Scientist: The target is a bacterial helix-turn-helix domain-containing protein, and the binder is a nanobody, with both chains numbered sequentially from their first residue.

Target sequence: MEVTLLDINMSNINDVERWISLEEIAKHVGCSKDTIRAWIKKGTIPYHKVGRMYKFKISEVDAWIESGQSADADK

Starting nanobody: DVQLVESGGGVVQPGGSLRLSCVASGYTSSLITIGWYRQAPGKEREKVAHIYASGATNYADSAKGRFTISRDESKNTVYLQMNSLRPEDTAAYYCRAFSGRDGQIYWGQGTLVTVSS

A model of the two together, with the target as the first chain:
Amino acid sequence: MEVTLLDINMSNINDVERWISLEEIAKHVGCSKDTIRAWIKKGTIPYHKVGRMYKFKISEVDAWIESGQSADADK
Amino acid sequence: DVQLVESGGGVVQPGGSLRLSCVASGYTSSLITIGWYRQAPGKEREKVAHIYASGATNYADSAKGRFTISRDESKNTVYLQMNSLRPEDTAAYYCRAFSGRDGQIYWGQGTLVTVSS
Repeated sequence: MEVTLLDINMSNINDVERWISLEEIAKHVGCSKDTIRAWIKKGTIPYHKVGRMYKFKISEVDAWIESGQSADADK
Repeated sequence: DVQLVESGGGVVQPGGSLRLSCVASGYTSSLITIGWYRQAPGKEREKVAHIYASGATNYADSAKGRFTISRDESKNTVYLQMNSLRPEDTAAYYCRAFSGRDGQIYWGQGTLVTVSS
């Protein structure tokens, strides 16, 4: 029984990454909301727009922060 | 604008531990992350771990459970505690900072870690 149908469903739910608000991503990173808004305006930070709201996945923002690493490949 | 200086590298036997330090100086108030990357001979540089200004951390799979990144804000210093070291951890370890103000990435000079018996 180690993994039941309920356990499988809870595992799938736990694997789904929550979309978080602009305020929440600013707290995650440790910067101001205005900094996040500036990055959105520049088109650099990955975001999802739901109606008039911006939403973020922590995993995508983490990867974006890391991407400057691969852009310096000629080092 | 920002300078990063690493220390703490050395030679250690498999299973041993090392603690790396990265001291940041200059205009550090805009830094979003400070983290550790490594480059083994003949390989590309790869992420080991980083810590956000908020304190949130991110680890590469190879580091999870063995390495711990931490920050001392009063000293502008980020540490990488490396436990249970293996020969494949042998690399130059680099401190990297990302500035939120200008999108600039800063690198330290690196510190060598050698794991061999």

Every structure and every outcome we discuss is a model's computed reading of the interface, not something measured at the bench.

The first candidate is R96Y + G100S, both in CDR3. In the starting design, the R96 side chain hydrogen-bonds to the backbone of target I65, while G100 only grazes target T35 and W39. Which direction does the affinity for the target move?

Colleague: Downward, by the prediction, so the starting design remains the working design. The model can't place either new side chain reliably. Tyrosine can still hydrogen-bond, but it lacks arginine's positive charge, which may matter with target E66 nearby. The two mutations came together, so the blame can't be divided.

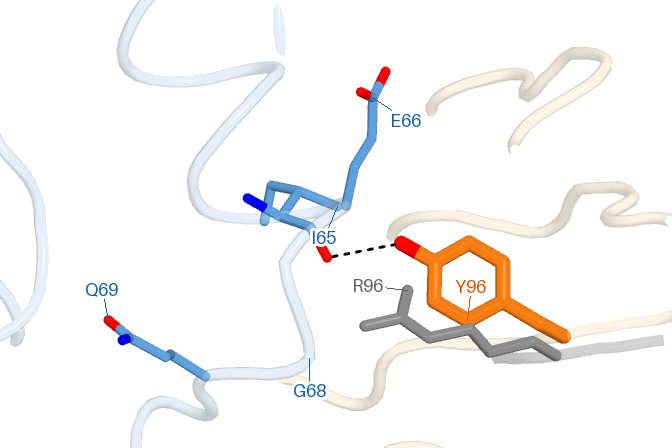
R96Y in close-up, with the old side chain in gray, the new one in orange and target residues I65, E66, G68 and Q69 in blue. Dashes in these pictures mark polar contacts in a single prediction; the text goes by what most predictions agree on, which may be fewer bonds.

Scientist: Now R96Y + G100M. The residues being replaced are the same: R96 on the I65 backbone, and G100 with its faint contact at T35 and W39. Does this candidate make the binder stick better?

Colleague: No, it is predicted to bind worse, and the working design stands. Again there is no trustworthy placement for Y96 or M100. R96Y is common to both candidates, so losing the arginine's charge is a plausible cause, but position 100 changed each time too.

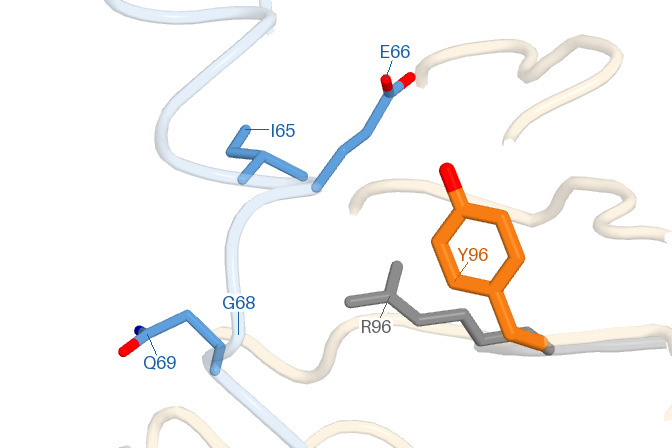
R96Y in close-up, shown with target residues I65, E66, G68 and Q69.

Scientist: The next candidate is Y52R + R96S + G100S. Y52, in CDR2, packs against target H28, V29, D62 and I65 and hydrogen-bonds to D62. R96 and G100 are as before. Does this strengthen or weaken the complex?

Colleague: It weakens it, and by a large margin in the prediction. We keep the working design. None of the three new residues has a dependable position. An arginine at 52 could in principle suit the acidic D62, but it would give up an aromatic ring that rests on largely nonpolar neighbors. That is an inference, and the simultaneous loss of R96 clouds it.

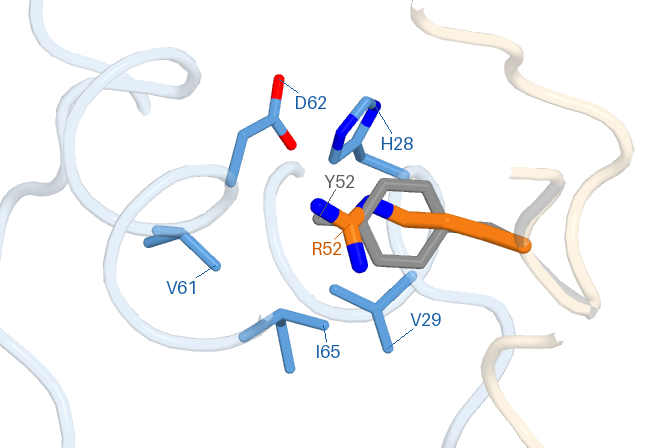
Y52R in close-up, laid onto the earlier design's pose, with target residues H28, V29, V61, D62 and I65.

Scientist: Take Y52N + R96Y + F98M. Y52 and R96 have the contacts already described, and F98, in CDR3, packs on target W64 and I65. Would you expect this to destabilise the complex?

Colleague: Yes, the complex is likely destabilised, and severely. The working design doesn't change. The new side chains can't be located with confidence. Asparagine is small and polar where Y52 offered a broad ring, and methionine has no ring to set against W64, so lost aromatic surface is a reasonable suspicion. No single mutation is isolated.

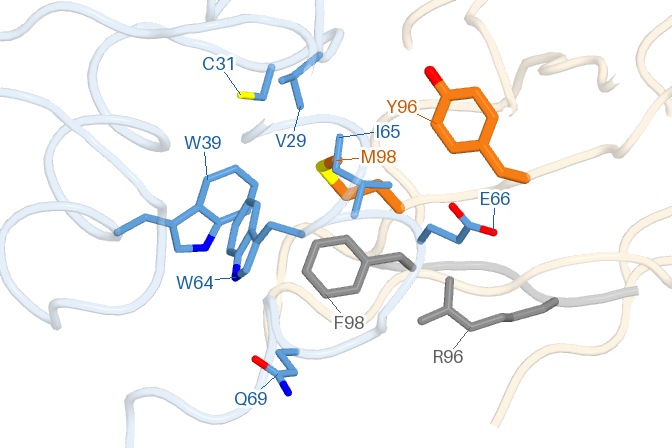
R96Y and F98M in close-up, with target residues V29, C31, W39, W64, I65, E66 and Q69.

Scientist: Next, A53R + G103L. A53, in CDR2, shares a backbone-to-backbone hydrogen bond with target V29 and packs on G30. G103, in CDR3, has no lasting contact with the target. Which way does affinity go?

Colleague: Upward, in the prediction, and this candidate becomes the working design. L103 now packs on target W39, T44 and W64, a nonpolar side chain covering surface that glycine left open, which probably helps. R53 keeps the backbone bond to V29, but its long side chain shows no steady contact of its own. Nearby, H50 gains a hydrogen bond to D62 and packs on it, while Y52 no longer packs on D62 but keeps its hydrogen bond there.

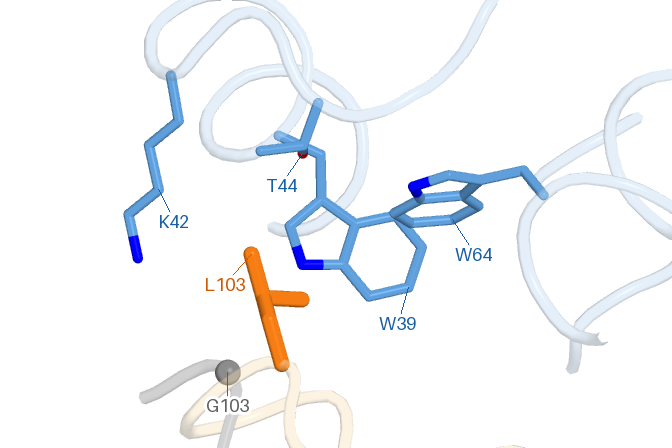
G103L in close-up, with target residues W39, K42, T44 and W64.

Scientist: From that design, consider Y52H + R53L + S54F, three neighbors in CDR2. Y52 packs on H28, V29 and I65 and hydrogen-bonds to D62. R53 has its backbone bond to V29. S54 uses its side chain to hydrogen-bond the backbone of H28, and its backbone to bond V29. Does the binder hold the target better?

Colleague: No, binding is predicted to be much worse, and the working design is retained. The model loses a confident view of all three residues. Phenylalanine can't make the side-chain hydrogen bond that serine made, and it is far bulkier, so S54F is a likely contributor. With three adjacent changes, that can't be proved.

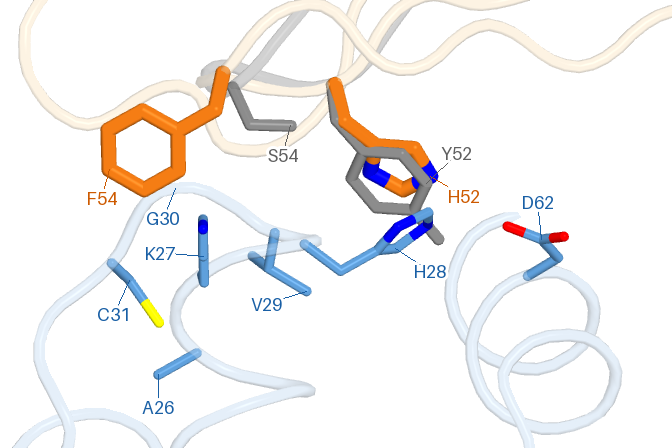
Y52H and S54F in close-up, laid onto the earlier design's pose, with target residues A26, K27, H28, V29, G30, C31 and D62.

Scientist: What about I32A + F98P + G100T? I32, in CDR1, packs on target V29 and W39. F98 packs on W64 and I65, and the backbone of G100 now hydrogen-bonds to W39. Does this strengthen or weaken the complex?

Colleague: It weakens it greatly, according to the prediction, so nothing is carried forward. No replacement settles into a reliable position. Alanine and proline both offer less nonpolar surface than the residues they replace, at two spots facing tryptophans. That probably costs packing, though the shares of the three mutations are unknown.

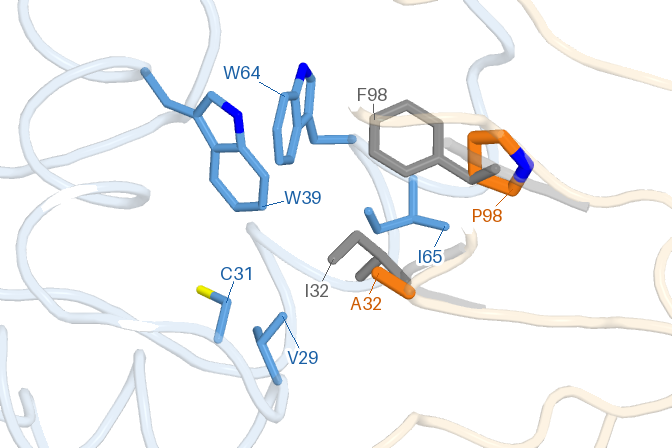
I32A and F98P in close-up, laid onto the earlier design's pose, with target residues V29, C31, W39, W64 and I65.

Scientist: The next candidate is H50G + R53Y + S54A, all in CDR2. H50 hydrogen-bonds to D62 and packs on D62 and E66. R53 and S54 keep the bonds you described. Would you expect the complex to be destabilised?

Colleague: Yes, a strong destabilisation is likely, and the working design stays put. The new residues have no clear placement. Glycine has no side chain to meet the two acids, and alanine can't replace serine's side-chain hydrogen bond. Those losses fit the result, but the candidate doesn't separate them.

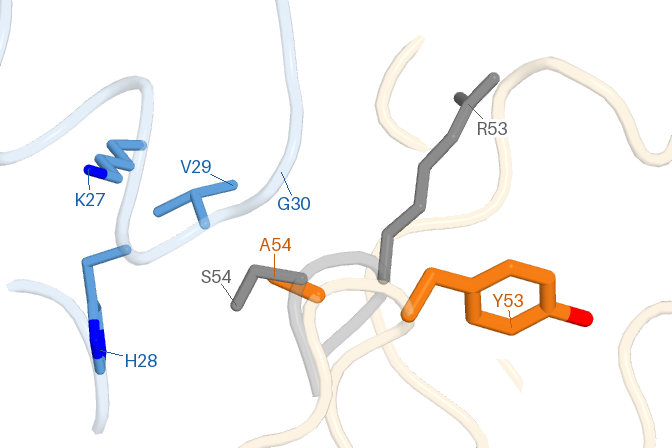
R53Y and S54A in close-up, with target residues K27, H28, V29 and G30.

Scientist: Now T33G + Y52L + I105T. T33, in CDR1, packs on I65. Y52 has its packing on H28, V29 and I65 plus the hydrogen bond to D62. I105, in CDR3, packs on G68 and S70. Which direction does affinity move?

Colleague: Upward again, as predicted, and these three mutations join the working design. L52 still packs on H28, V29 and I65 but gives up the bond to D62. G33 touches nothing steadily. The T105 side chain hydrogen-bonds to the backbone of G68. Elsewhere, Y37 gains a hydrogen bond to the E66 backbone, H50 moves its hydrogen bond from D62 to E66, and F98 adds packing on G68. A nonpolar residue seems enough at 52, while the new polar contacts may repay what was lost.

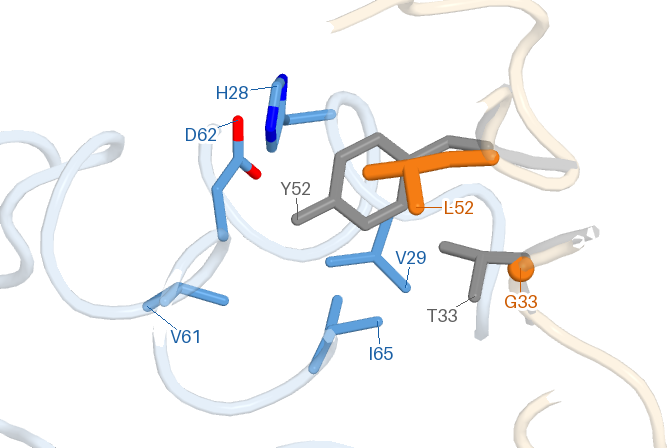
T33G and Y52L in close-up, with target residues H28, V29, V61, D62 and I65.

Scientist: Consider T57K + Q104K. Neither T57, in CDR2, nor Q104, in CDR3, has a steady contact with the target. Does the binder stick better with two lysines?

Colleague: No, predicted binding stays roughly where it was, and the working design is kept. K57 still touches nothing. K104 packs on A71, Y106 does too, and the backbone of T105 picks up hydrogen bonds to Q69 and A71. The contacts don't explain why these additions bring no predicted gain.

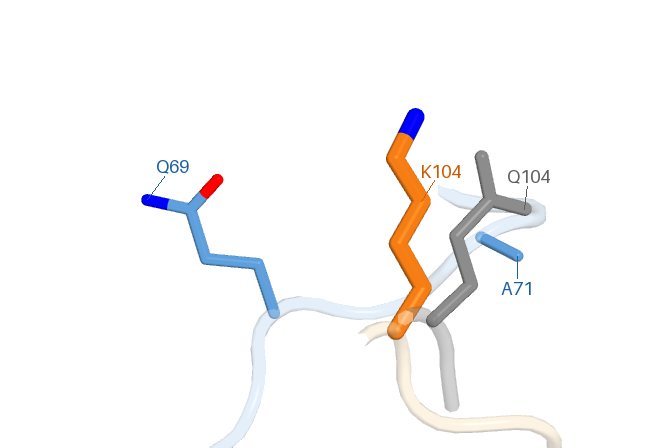
Q104K in close-up, with target residues Q69 and A71.

Scientist: Next is R53L + N58R + T105M. R53 has its backbone bond to V29 and packs on G30. N58, in CDR2, hydrogen-bonds to D62. T105 holds the backbone of G68 through its side chain. Does this strengthen or weaken the complex?

Colleague: It weakens it, with a large predicted drop, so the working design survives. This is instructive, because R58 forms a salt bridge with D62 and L53 keeps both of R53's contacts. On the other side, M105 packs on G68 but can't make threonine's side-chain hydrogen bond, and F98 stops packing on G68. Those losses may contribute, but they hardly account for so large a fall.

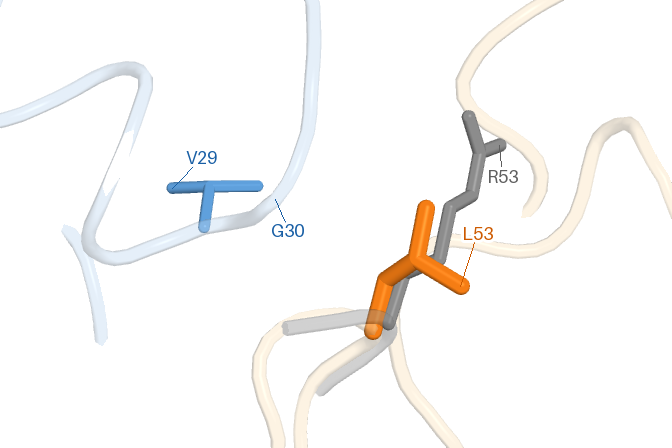
R53L in close-up, with target residues V29 and G30.

Scientist: Then N58S + Q104R + T105V. N58 is bonded to D62, Q104 is free of the target, and T105 is bonded to the G68 backbone. Would you expect this to destabilise the complex?

Colleague: Yes, the complex is likely destabilised, to a plain rather than drastic degree. The working design is unchanged. S58 just skims E66, R104 makes only a slight contact with A71, and V105 packs on G68 and Q69. Two polar side chains have lost their hydrogen bonds, and valine has no group to restore one, which is a fair guess at the cause.

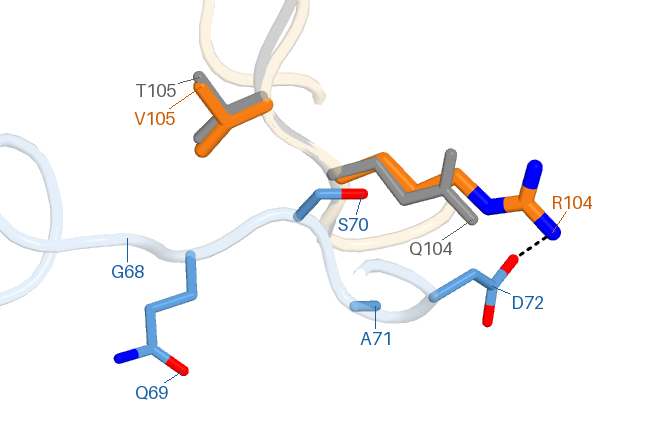
Q104R and T105V in close-up, with target residues G68, Q69, S70, A71 and D72.

Scientist: Another candidate is H50R + L52P + G100S. H50 packs on D62 and E66 and hydrogen-bonds to E66. L52 packs on H28, V29 and I65, and the G100 backbone bonds to W39. Which way does affinity go?

Colleague: Downward, and far down in the prediction, so none of it is kept. The model can't fix any of the three new residues in place. Arginine's charge would seem to suit two acids, yet it doesn't rescue the candidate. Proline is rigid and smaller than leucine, so L52P may be disrupting CDR2, though the combination hides which mutation matters most.

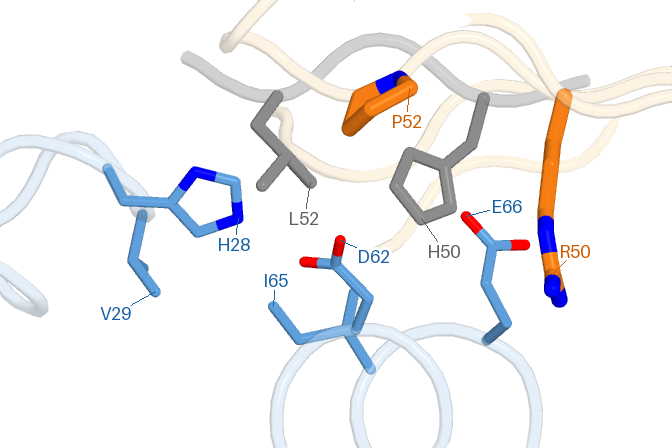
H50R and L52P in close-up, with target residues H28, V29, D62, I65 and E66.

Scientist: How about G33L + R101D + T105V? G33 has no steady contact, R101, in CDR3, lightly brushes K42, and T105 has its bond to the G68 backbone. Does the binder grip the target better?

Colleague: No, it is predicted to bind far worse, and we stay with the working design. L33 does gain packing on I65, and V105 packs on G68. But Y37 loses its bond to the E66 backbone, L52 its packing on I65, and N58 its bond to D62. A bulky leucine at 33 may be crowding its neighbors. D101 touches K42 as weakly as before, despite the opposite charges.

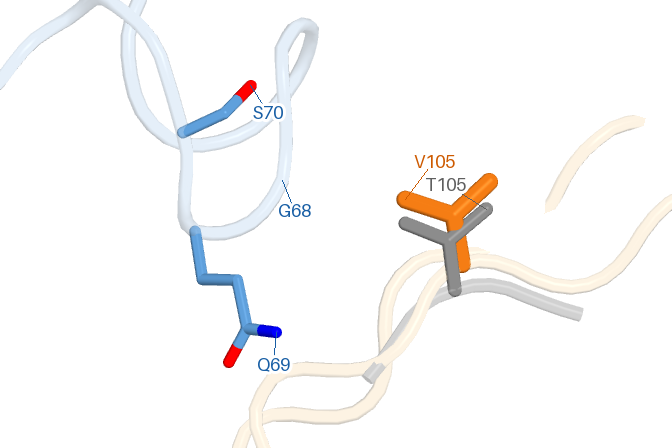
T105V in close-up, with target residues G68, Q69 and S70.

Scientist: Next, I32V + A56I + F98L. I32 packs on V29, W39 and I65. A56, in CDR2, has marginal contact with H28. F98 packs on W64, I65 and G68. Does this strengthen or weaken the complex?

Colleague: It weakens it, again by a wide predicted margin, and the working design holds. I56 does pack on H28. However, V32 loses I65, and L98 keeps only I65, dropping W64 and G68. The hydrogen bonds of N58 to D62 and T105 to G68 also vanish. Reduced nonpolar and aromatic surface at 32 and 98 is the likeliest reason.

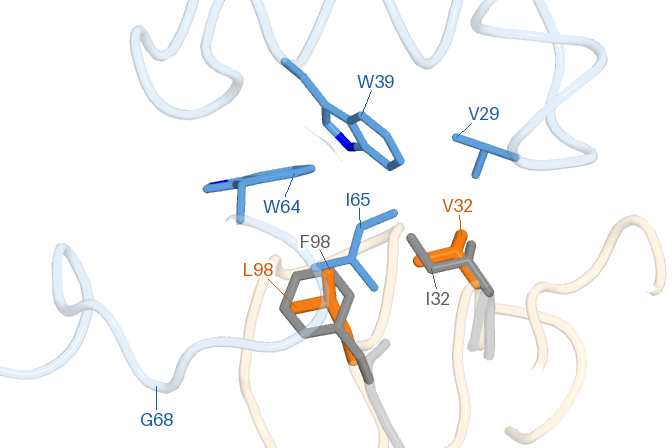
I32V and F98L in close-up, with target residues V29, W39, W64, I65 and G68.

Scientist: Now L31I + A56I + S99D. L31, in CDR1, and S99, in CDR3, have no steady target contact, and A56 has only its marginal one with H28. Would you expect the complex to be destabilised?

Colleague: No, the complex is likely stabilised, and this candidate becomes the working design. I56 packs on H28, a plausible benefit from a larger nonpolar side chain, while I31 and D99 still touch nothing. N58 adds a hydrogen bond to E66, and R96 packs on S67. There are costs: H50 loses its packing on D62 and its bond to E66, and F98 loses G68. The contacts alone don't settle why the balance is favorable.

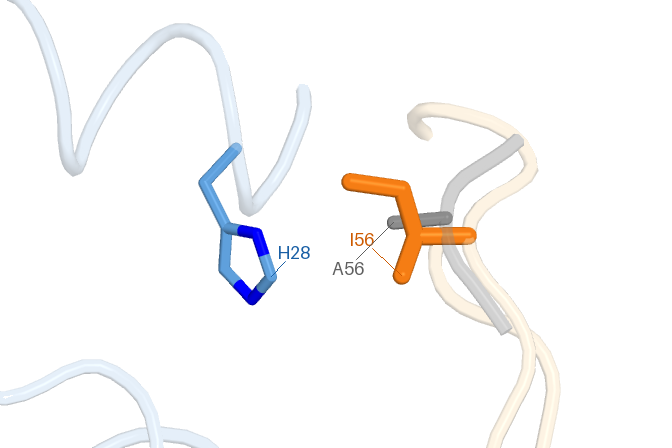
A56I in close-up, with target residue H28.

Scientist: From there, R96Q + G100Y. The R96 side chain hydrogen-bonds to the backbone of I65 and E66 and packs on E66 and S67. The G100 backbone bonds to W39. Which direction does affinity move?

Colleague: Downward, steeply, by the prediction, and the working design remains. Q96 keeps both hydrogen bonds but loses the packing on E66 and S67. Y100 packs on T35 and W39, yet R53 loses its backbone bond to V29. Glutamine is neutral, so the missing positive charge beside E66 is a reasonable suspect, with Y100 an unresolved partner.

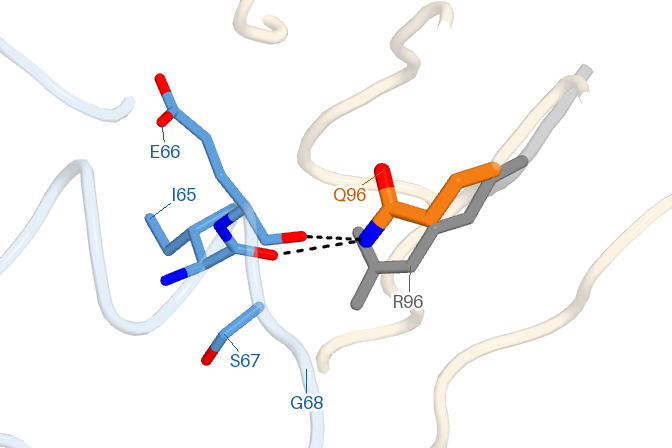
R96Q in close-up, with target residues I65, E66, S67 and G68.

Scientist: And I32V + L52I + G100I? I32 packs on V29, W39 and I65, L52 packs on H28 and I65, and G100 has its backbone bond to W39. Does the binder stick better?

Colleague: No, predicted binding is far worse, and the working design is not replaced. None of the new side chains is placed with confidence. All three are nonpolar, so greasiness alone isn't enough. Valine is smaller than isoleucine, and isoleucine is branched differently from leucine, so fit may be the issue, but nothing here isolates it.

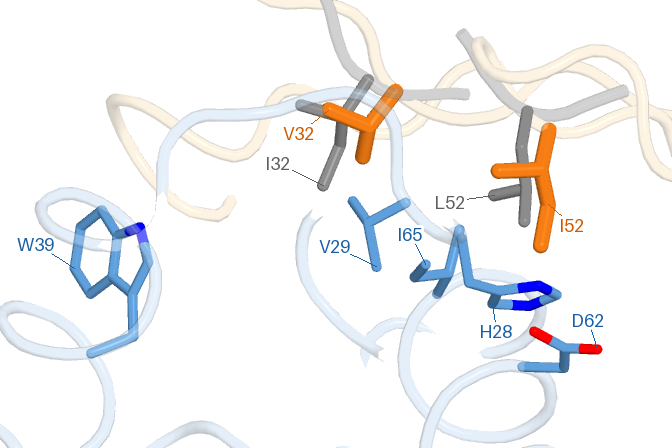
I32V and L52I in close-up, with target residues H28, V29, W39, D62 and I65.

Scientist: So which design is the overall best?

Colleague: It is the one that took in L31I + A56I + S99D, on top of A53R + G103L and T33G + Y52L + I105T. It is predicted to bind far better than the starting nanobody.

Final nanobody: DVQLVESGGGVVQPGGSLRLSCVASGYTSSIIGIGWYRQAPGKEREKVAHILRSGITNYADSAKGRFTISRDESKNTVYLQMNSLRPEDTAAYYCRAFDGRDLQTYWGQGTLVTVSS

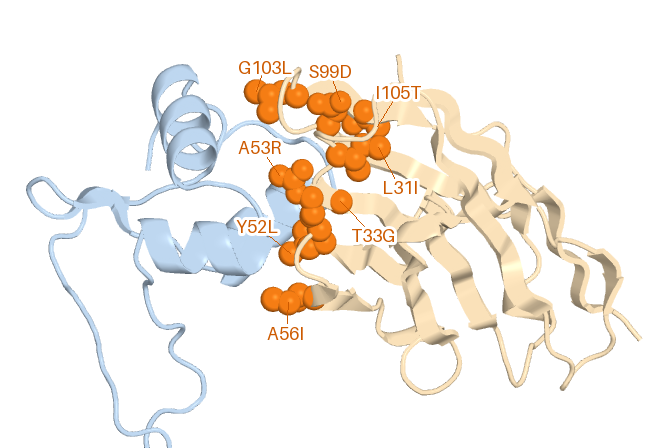
The whole final complex, with the target in pale blue, the binder in pale orange and the side chains that differ from the start as orange spheres.

Scientist: What does this target want from a binder, then?

Colleague: The predictions favor a nonpolar core edged with polar contacts. For the core, keep isoleucine at 32 against target V29, W39 and I65, and phenylalanine at 98 against W64 and I65. Every candidate that changed either one fell far back, always in company. Leucine at 103 covers W39, T44 and W64, and isoleucine at 56 packs on H28. Isoleucine at 56 also appeared in a losing candidate, so it helps only if the rest of the interface holds. At 52, leucine is the only replacement found in an improved design. Arginine, asparagine, histidine, proline and isoleucine all appeared in losing ones.

Around that core, the target's acids and exposed backbone favor polar partners. Arginine at 96 suits the stretch from I65 to S67, and no candidate without it did well. Serine at 54 holds the H28 backbone, asparagine at 58 reaches D62 and E66, and histidine at 50 sits on E66. K47, in the framework, forms a salt bridge with E66 and was never varied. Threonine at 105 did better than methionine or valine in the combinations tried, although its bond to G68 is not among the final design's steady contacts.

Avoid filling position 100: serine, methionine, threonine, tyrosine and isoleucine all came with losses, though never alone. Be wary of bulk at 33, where glycine was in an improved design and leucine in a poor one. And don't count on one added contact. The salt bridge from R58 to D62 looked attractive, yet its candidate was still predicted to bind far worse.